# Side-chain changes in a minibinder against an ArsR-type protein from Candidatus Micrarchaeota

The binder covers a largely helical surface of its target, an HTH arsR-type domain-containing protein from Candidatus Micrarchaeota. Along the target's C-terminal helix runs a strip of nonpolar side chains edged by charged ones. A second patch is formed by a central helix and a helix-and-loop segment from earlier in the chain.

Target sequence: MTQRRYYRQIVIRYISVPNQEEDENSELDYIYQCLGLGDERDDVGLIVFKALVKASMRGTGISSRDIMQLSEVSQAAVIYHLNMFQRSGLVVRDGRMYYLRGRSLSETLEEMQHDMQRRFDHLKEIAKKIEEK

The starting design is a helical minibinder of 74 residues: SDEDEEELRFLVAVARIFFEGDEEVRERVIRELREDKEFRKRRYRMARRALRSGSLVFFFQLKFKMLRWYFSSQ

A model of the two together, with the target as the first chain:
């Protein structure tokens, strides 16, 4: 799916909205959904993701306590998503602070893409080996 | 069936690659792929979509679906 195709769908959906949101916020929602992190049952993961990205733009990490205070979400729910993000390779932890794995969201996504491409290339080698019996 | 076994073999390889450094997640996902046909079929459909598209985005979506399942199943 091309970006132009995506924006046409989004613009059509958002044309009925009386107030256009900032492009950055819509793009963060798009990235979050593309990664498969979205869950139709709640938005806590998106809140945690946005907090991490905003902290990264300030050159810092963020604690689960700070996210709770900003969002009024339970500590258990925040920690659940932070742990999932950590195991996914999106986030790293240093003490009480959580950081995007790279110095920015784009660097983080580039590193994740590189890791996934390497893994996919490995899968292709495995497939060739299976076929050569 | 031969078709079911081939689907399983492919998804086991995917799980091993996705969770190379995380034995706990890998083993739990592989067990579920073997034991729950509906779980396996849903993940296979996602993998087929990723293959047809050639897009890493769908592979990220597949990986995170498996990981989300792991955290929700504990």
């Amino acid at each position: 799916m091309t970006q132009r195709r995506y924006y046409r769908q989004i613009v059509i959906r958002y044309i009925s909205v009386p107030n256009q949101e900032e492009d950055e916020n819509s793009e963060l929602d798009y990235i979050y959904q593309c990664l498969g992190l979205g869950d139709e049952r709640d938005d806590v993961g998106l809140i945690v993701f946005k907090a991490l990205v905003k902290a990264s733009m300030r050159g810092t990490g963020i604690s689960s306590r700070d996210i709770m205070q900003l969002s009024e979400v339970s500590q258990a729910a925040v920690i659940y998503h932070l742990n999932m993000f950590q195991r996914s390779g999106l986030v790293v932890r240093d003490g009480r602070m959580y950081y995007l794995r790279g110095r920015s969201l784009s660097e983080t996504l580039e590193e994740m893409q590189h890791d996934m491409q390497r893994r996919f290339d490995h899968l292709k080698e495995i497939a060739k080996k299976i076929e050569e019996k | 069936s031969d078709e079911d076994e081939e689907e399983l073999r492919f998804l086991v390889a995917v799980a091993r690659i996705f969770f190379e450094g995380d034995e706990e997640v890998r083993e739990r996902v592989i067990r579920e792929l073997r034991e729950d046909k509906e779980f396996r079929k849903r993940r296979y459909r996602m993998a087929r979509r990723a293959l047809r598209s050639g897009s890493l985005v769908f592979f990220f979506q597949l990986k995170f679906k498996m990981l989300r399942w792991y955290f929700s199943s504990q």

All structures, and all judgments of how a change affects binding, are computed rather than measured. Each candidate alters one binder residue in the running best and is compared with that design.

## 1. Arg9Trp

Arg9, in binder helix 1, only grazes target Ile130. Tryptophan here is predicted to weaken binding, and the starting design is kept. The candidate cannot be placed reliably on the target, so contacts offer no explanation, though the bulky ring may be hard to accommodate.

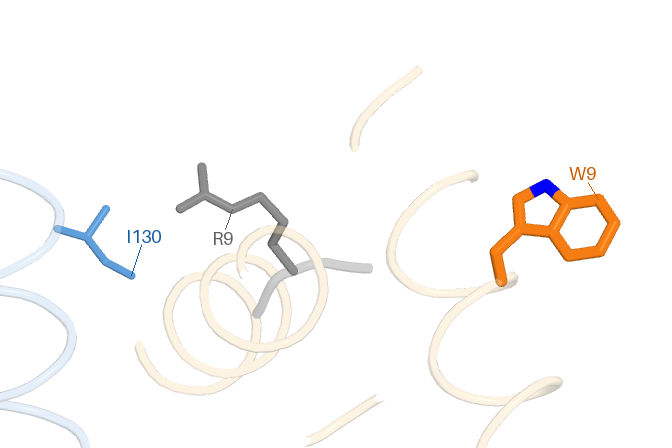
Arg9Trp overlaid on the earlier design's pose near target Ile130, with the old side chain gray, the new one orange and target residues blue. Only one of the repeated predictions is pictured each time, with dashes for its possible hydrogen bonds; the text counts only contacts that most of the models share.

## 2. Ile17Tyr

Ile17 in binder helix 1 lies against target Arg119, His122 and Leu123, with a backbone hydrogen bond to Arg119. Tyrosine leaves predicted binding about the same and is not adopted. It keeps these interactions and also reaches target Ile126, suggesting room for a larger side chain but little reward for one.

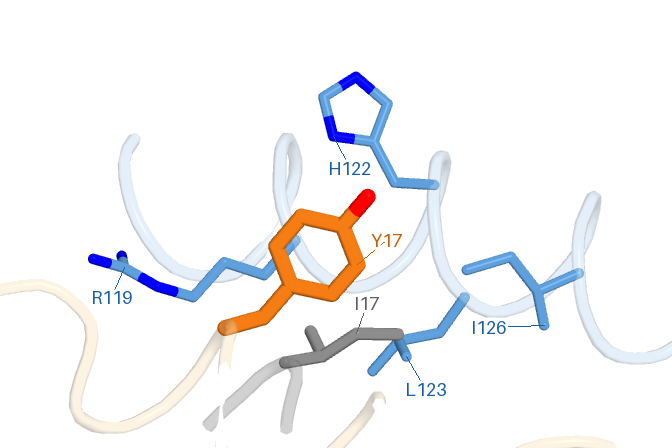
Ile17Tyr with target Arg119, His122, Leu123 and Ile126.

## 3. Phe71Gln

Phe71, in binder helix 4, rests on target Tyr80, Asn83, Met84 and Arg87. Glutamine is strongly disfavored by the calculation, so phenylalanine stays. No dependable model of the complex emerges; a polar amide is presumably a poor partner for the target's tyrosine ring and methionine.

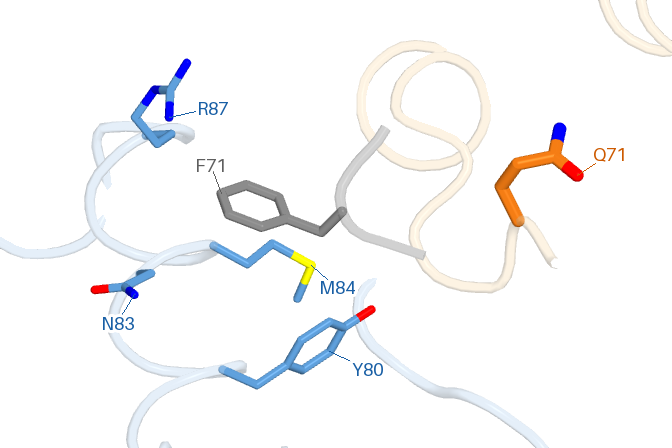
Phe71Gln overlaid on the earlier pose, with target Tyr80, Asn83, Met84 and Arg87.

## 4. Tyr70Asp

The neighboring binder residue, Tyr70, makes only glancing contact with target Arg87. Aspartate is predicted to weaken binding greatly and is discarded. The bound arrangement is uncertain, and so slight an original contact does not explain the loss. Tyrosine might support the binder's own fold, or a negative charge might be unwelcome here.

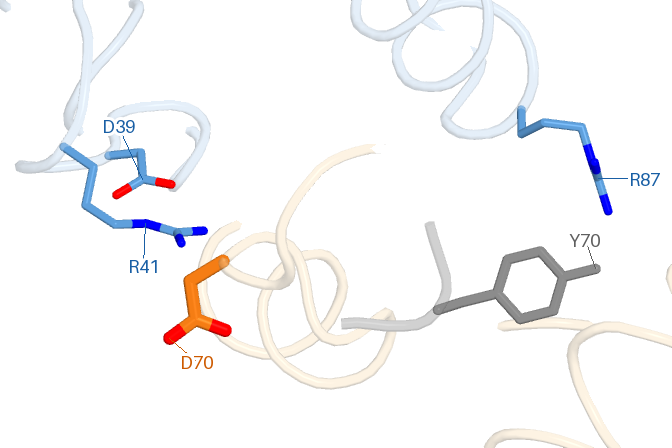
Tyr70Asp overlaid on the earlier pose, with target Asp39, Arg41 and Arg87.

## 5. Gln61Met

Gln61 in binder helix 4 brushes target Leu35 and Gly36. The calculation finds little difference with methionine, and the running best stands. The new side chain settles against target Gly36, while binder Phe59 gains contact with target Arg119, but these additions apparently count for little.

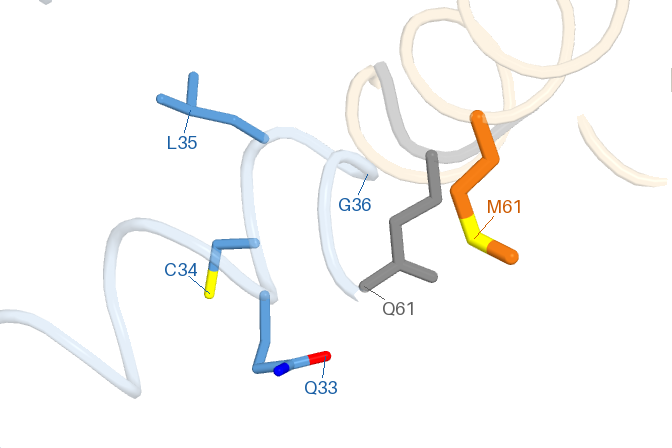
Gln61Met with target Gln33, Cys34, Leu35 and Gly36.

## 6. Arg9Lys

Binder Arg9, just within reach of target Ile130, is exchanged for another positively charged residue. Predicted binding is essentially unchanged, and arginine is retained. Lysine makes no persistent contact with the target, implying that the original light touch contributes little.

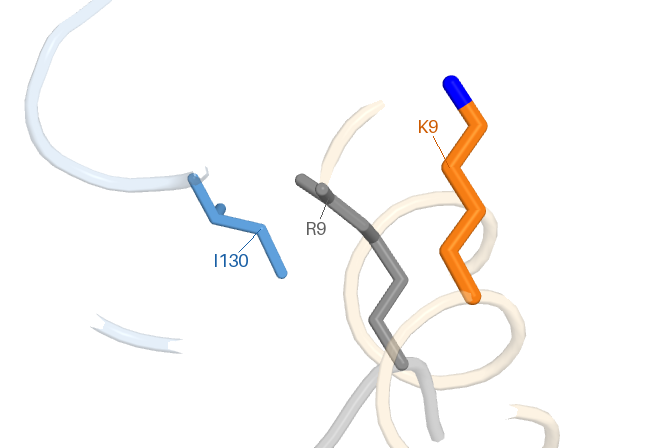
Arg9Lys with target Ile130.

## 7. Phe10Leu

Phe10 in binder helix 1 has only marginal contact with target Leu123. Leucine is predicted to strengthen binding greatly, and this candidate becomes the running best.

Leu10 nestles against target Leu123, Ala127 and Ile130. Elsewhere, binder Arg9, Ala50 and Leu51 gain contacts with target Ile130, Phe120 and Leu123, respectively. The smaller, branched side chain probably fits this nonpolar strip better than a rigid ring, letting binder helices 1 and 3 sit more snugly.

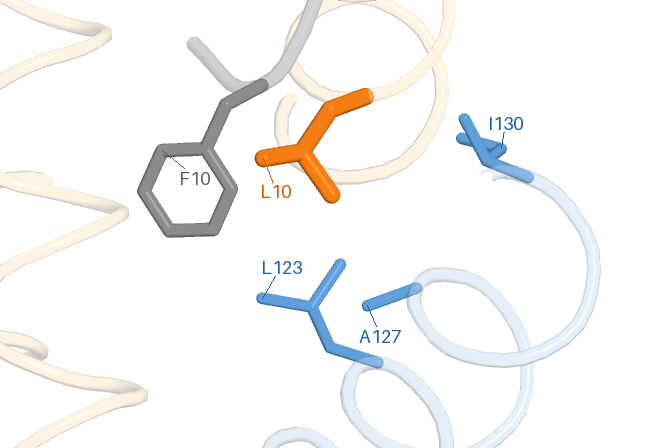
Phe10Leu with target Leu123, Ala127 and Ile130.

## 8. Phe71Leu

Binder Phe71 still spans target Tyr80, Asn83, Met84 and Arg87. Leucine is about neutral in the calculation and is not carried forward. It holds only Tyr80 and Met84 of that group, while binder Glu24 gains a salt bridge to target Arg87 and binder Leu67 meets target Met84. Set beside glutamine, this suggests that nonpolar character matters more than aromaticity.

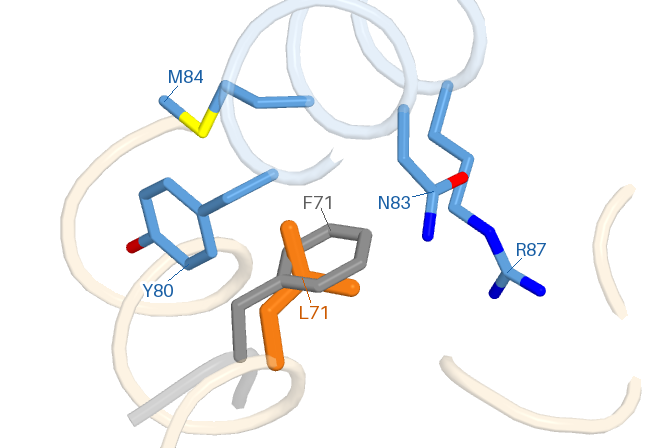
Phe71Leu with target Tyr80, Asn83, Met84 and Arg87.

## 9. Phe18Leu

Phe18 in binder helix 1 leans on target Met116. The calculation favors leucine, which joins Leu10 in the running best. Leu18 touches the same methionine, so the contacts do not account for the gain; a smaller nonpolar side chain may simply fit more easily.

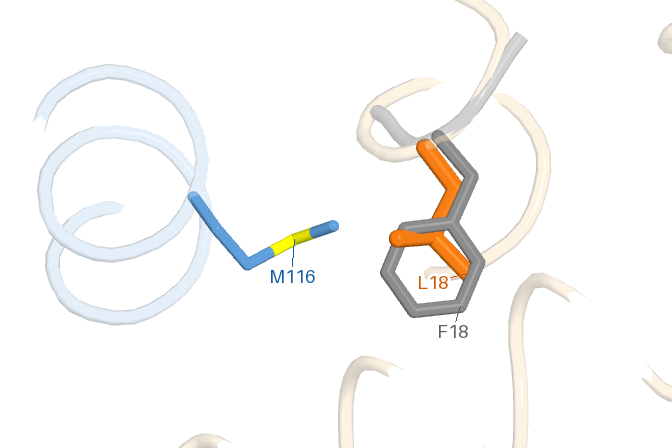
Phe18Leu with target Met116.

## 10. Lys63Tyr

Lys63, in binder helix 4, also contacts target Met116. Tyrosine is predicted to strengthen binding and is carried forward.

The ring touches both Met116 and Ser88 of the target. The gain comes although target Arg119 loses its backbone hydrogen bond with binder Ile17 and its salt bridge with binder Glu20, and binder Phe64 leaves target Met84. An uncharged ring plausibly suits this site because target Arg119 is nearby, as it was to the like-charged lysine in the starting design.

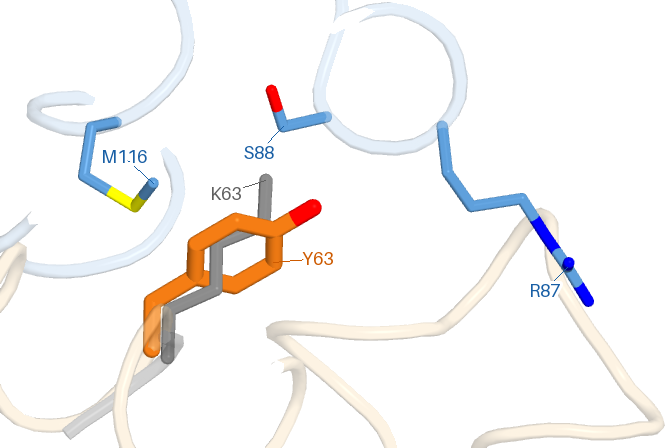
Lys63Tyr with target Arg87, Ser88 and Met116.

## 11. Ser72Arg

Ser72, near the end of binder helix 4, scarcely reaches target Tyr80. With arginine, computed binding stays about level, and serine remains. Arginine forms a salt bridge with target Asp39 but approaches the like-charged target Arg41. Binder Leu56 and Gln61 also lose contact with target Gln113 and Gly36, respectively, so gains and costs may cancel.

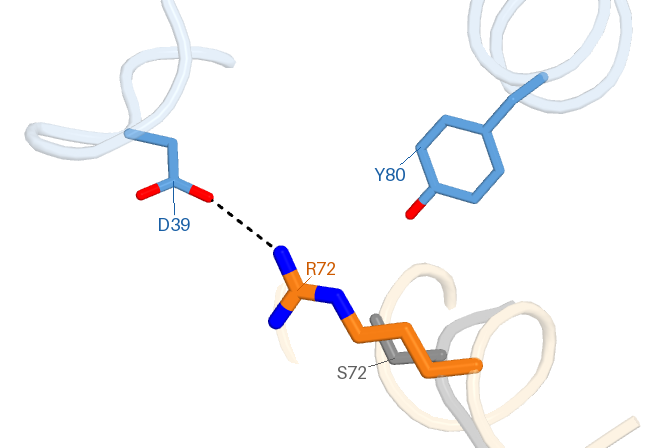
Ser72Arg with target Asp39 and Tyr80.

## 12. Ile17Ala

Binder Ile17 continues to cover target Arg119, His122 and Leu123. The change to alanine is heavily disfavored by the calculation and is dropped. No trustworthy bound structure results. Since tyrosine was tolerated, the position probably needs more bulk than a methyl group supplies.

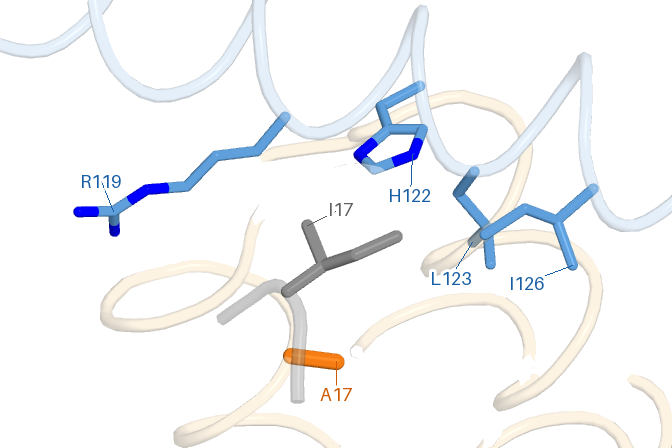
Ile17Ala overlaid on the earlier pose, with target Arg119, His122, Leu123 and Ile126.

## 13. Phe71Met

Methionine replaces binder Phe71, whose ring contacts target Tyr80, Asn83, Met84 and Arg87. Binding is predicted to be roughly preserved, and the running best is unchanged. Methionine keeps all those partners but Arg87. Binder Leu67 shifts from target Ser88 to that arginine, binder Tyr63 hydrogen-bonds to its backbone, and binder Phe64 regains target Met84. Again, a sizable nonpolar side chain seems sufficient.

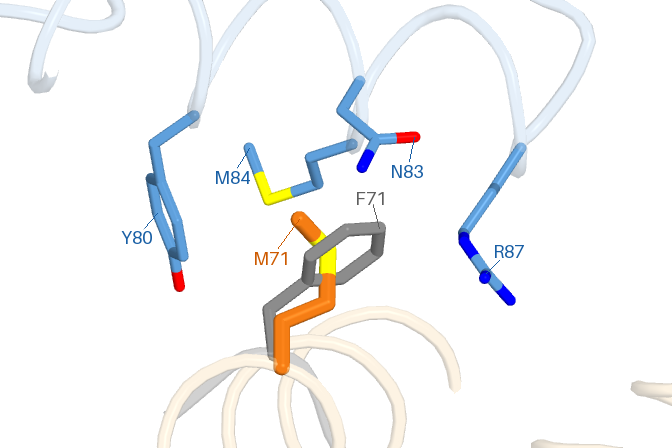
Phe71Met with target Tyr80, Asn83, Met84 and Arg87.

## 14. Arg9Val

In the running best, binder Arg9 lies against target Ile130. Valine is neither clearly favored nor disfavored by the calculation and is not taken up. It keeps the same contact, so a positive charge appears unnecessary here.

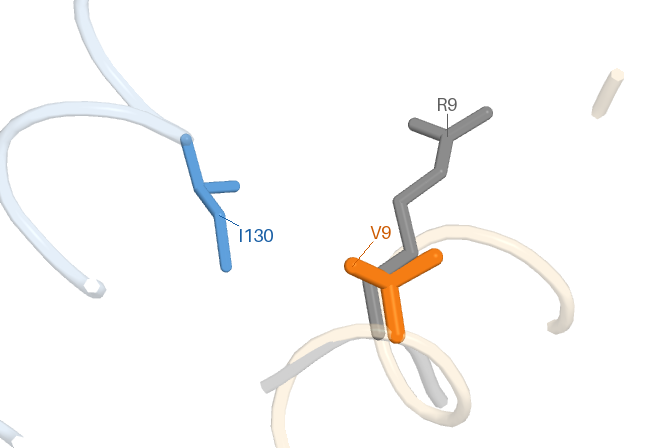
Arg9Val with target Ile130.

## 15. Phe60Val

Phe60 in binder helix 4 sits among target Ile12, Leu35, Met112 and Met116. Valine has little effect on predicted binding, and phenylalanine is kept.

Of those target residues, valine reaches only Leu35 and Met116. Binder Leu10, Leu18 and Val57 also lose target Ala127, Met116 and Cys34, respectively. New interactions may compensate: binder Gln61 touches target Cys34 and hydrogen-bonds to its backbone, and binder Phe64 reaches target Leu90.

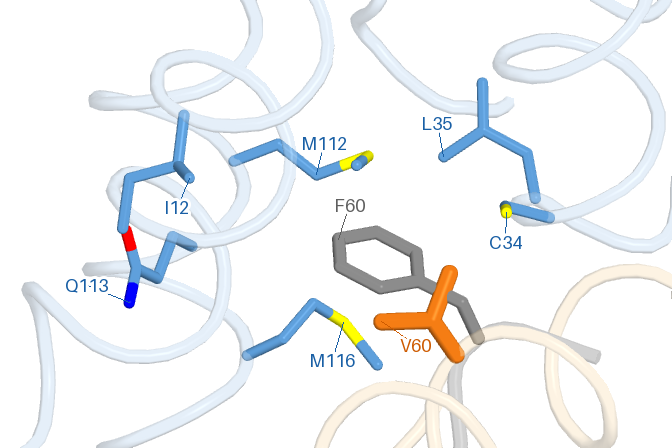
Phe60Val with target Ile12, Cys34, Leu35, Met112, Gln113 and Met116.

## 16. Tyr63Arg

Binder Tyr63 bridges target Ser88 and Met116. Arginine is predicted to weaken binding sharply, so tyrosine stays.

Arginine retains both contacts and adds a hydrogen bond to the Ser88 backbone, but brings its charge close to target Arg119. Other contacts shift in both directions, with binder Ala50 losing target Phe120 and binder Phe64 trading target Leu35 for Met84. Repulsion is a likely cause of the loss, consistent with lysine also faring worse than tyrosine.

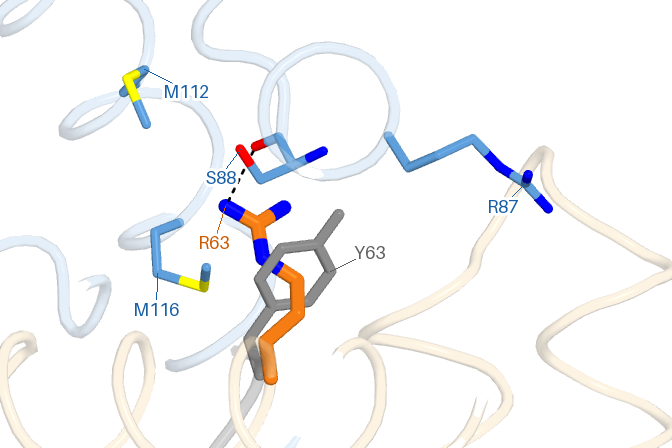
Tyr63Arg with target Arg87, Ser88, Met112 and Met116.

## 17. Leu18Arg

Binder Leu18 rests against target Met116. The calculation strongly disfavors arginine, and leucine is retained. The complex cannot be modelled with confidence, but a positive charge is probably ill suited to a nonpolar contact near target Arg119.

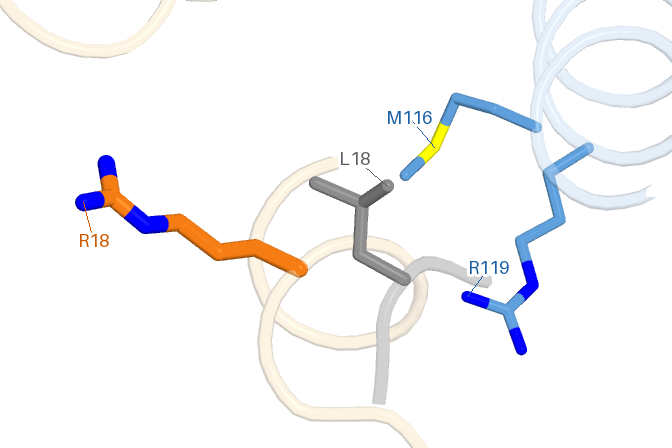
Leu18Arg overlaid on the earlier pose, with target Met116 and Arg119.

## The best design and what the target prefers

The best design overall combines Phe10Leu, Phe18Leu and Lys63Tyr. It is strongly favored over the starting design by the calculation, and its interface is predicted with confidence.

Final sequence: SDEDEEELRLLVAVARILFEGDEEVRERVIRELREDKEFRKRRYRMARRALRSGSLVFFFQLYFKMLRWYFSSQ

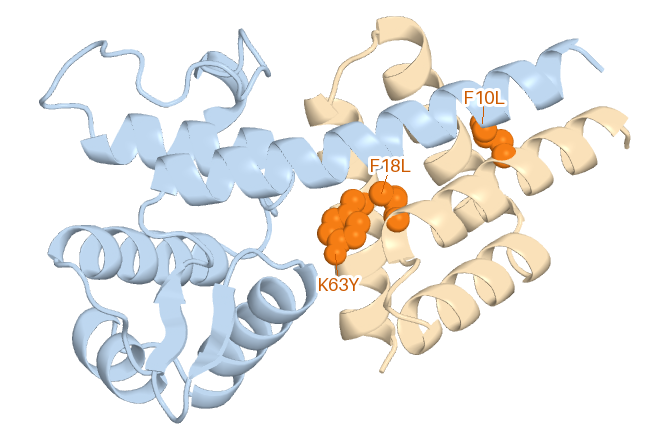
The final complex, with the target pale blue, the binder pale orange and the side chains changed from the start as orange spheres.

The predictions favor well-fitted nonpolar side chains along the target's C-terminal helix, from Met116 to Ile130. Leucine is preferred to phenylalanine at binder position 18 and especially at 10, while position 17 needs the bulk of isoleucine or tyrosine. Binder Ala50, Leu51, Leu56 and Phe59 cover the same strip, although they were not varied.

In binder helix 4, position 63 favors uncharged tyrosine, and position 60 accepts phenylalanine or valine. Position 71 calls for a nonpolar group, whether phenylalanine, leucine or methionine, against target Tyr80 and Met84. Binder Phe64 and Leu67 complete this patch in the model, with salt bridges from binder Asp22 and Glu24 to target Arg87, all untested.

The predictions argue against positive charge at binder positions 18 and 63, alanine at 17, glutamine at 71, aspartate at 70 and tryptophan at the otherwise tolerant position 9. Added contacts at binder positions 61 and 72, even a salt bridge, bring no clear predicted benefit.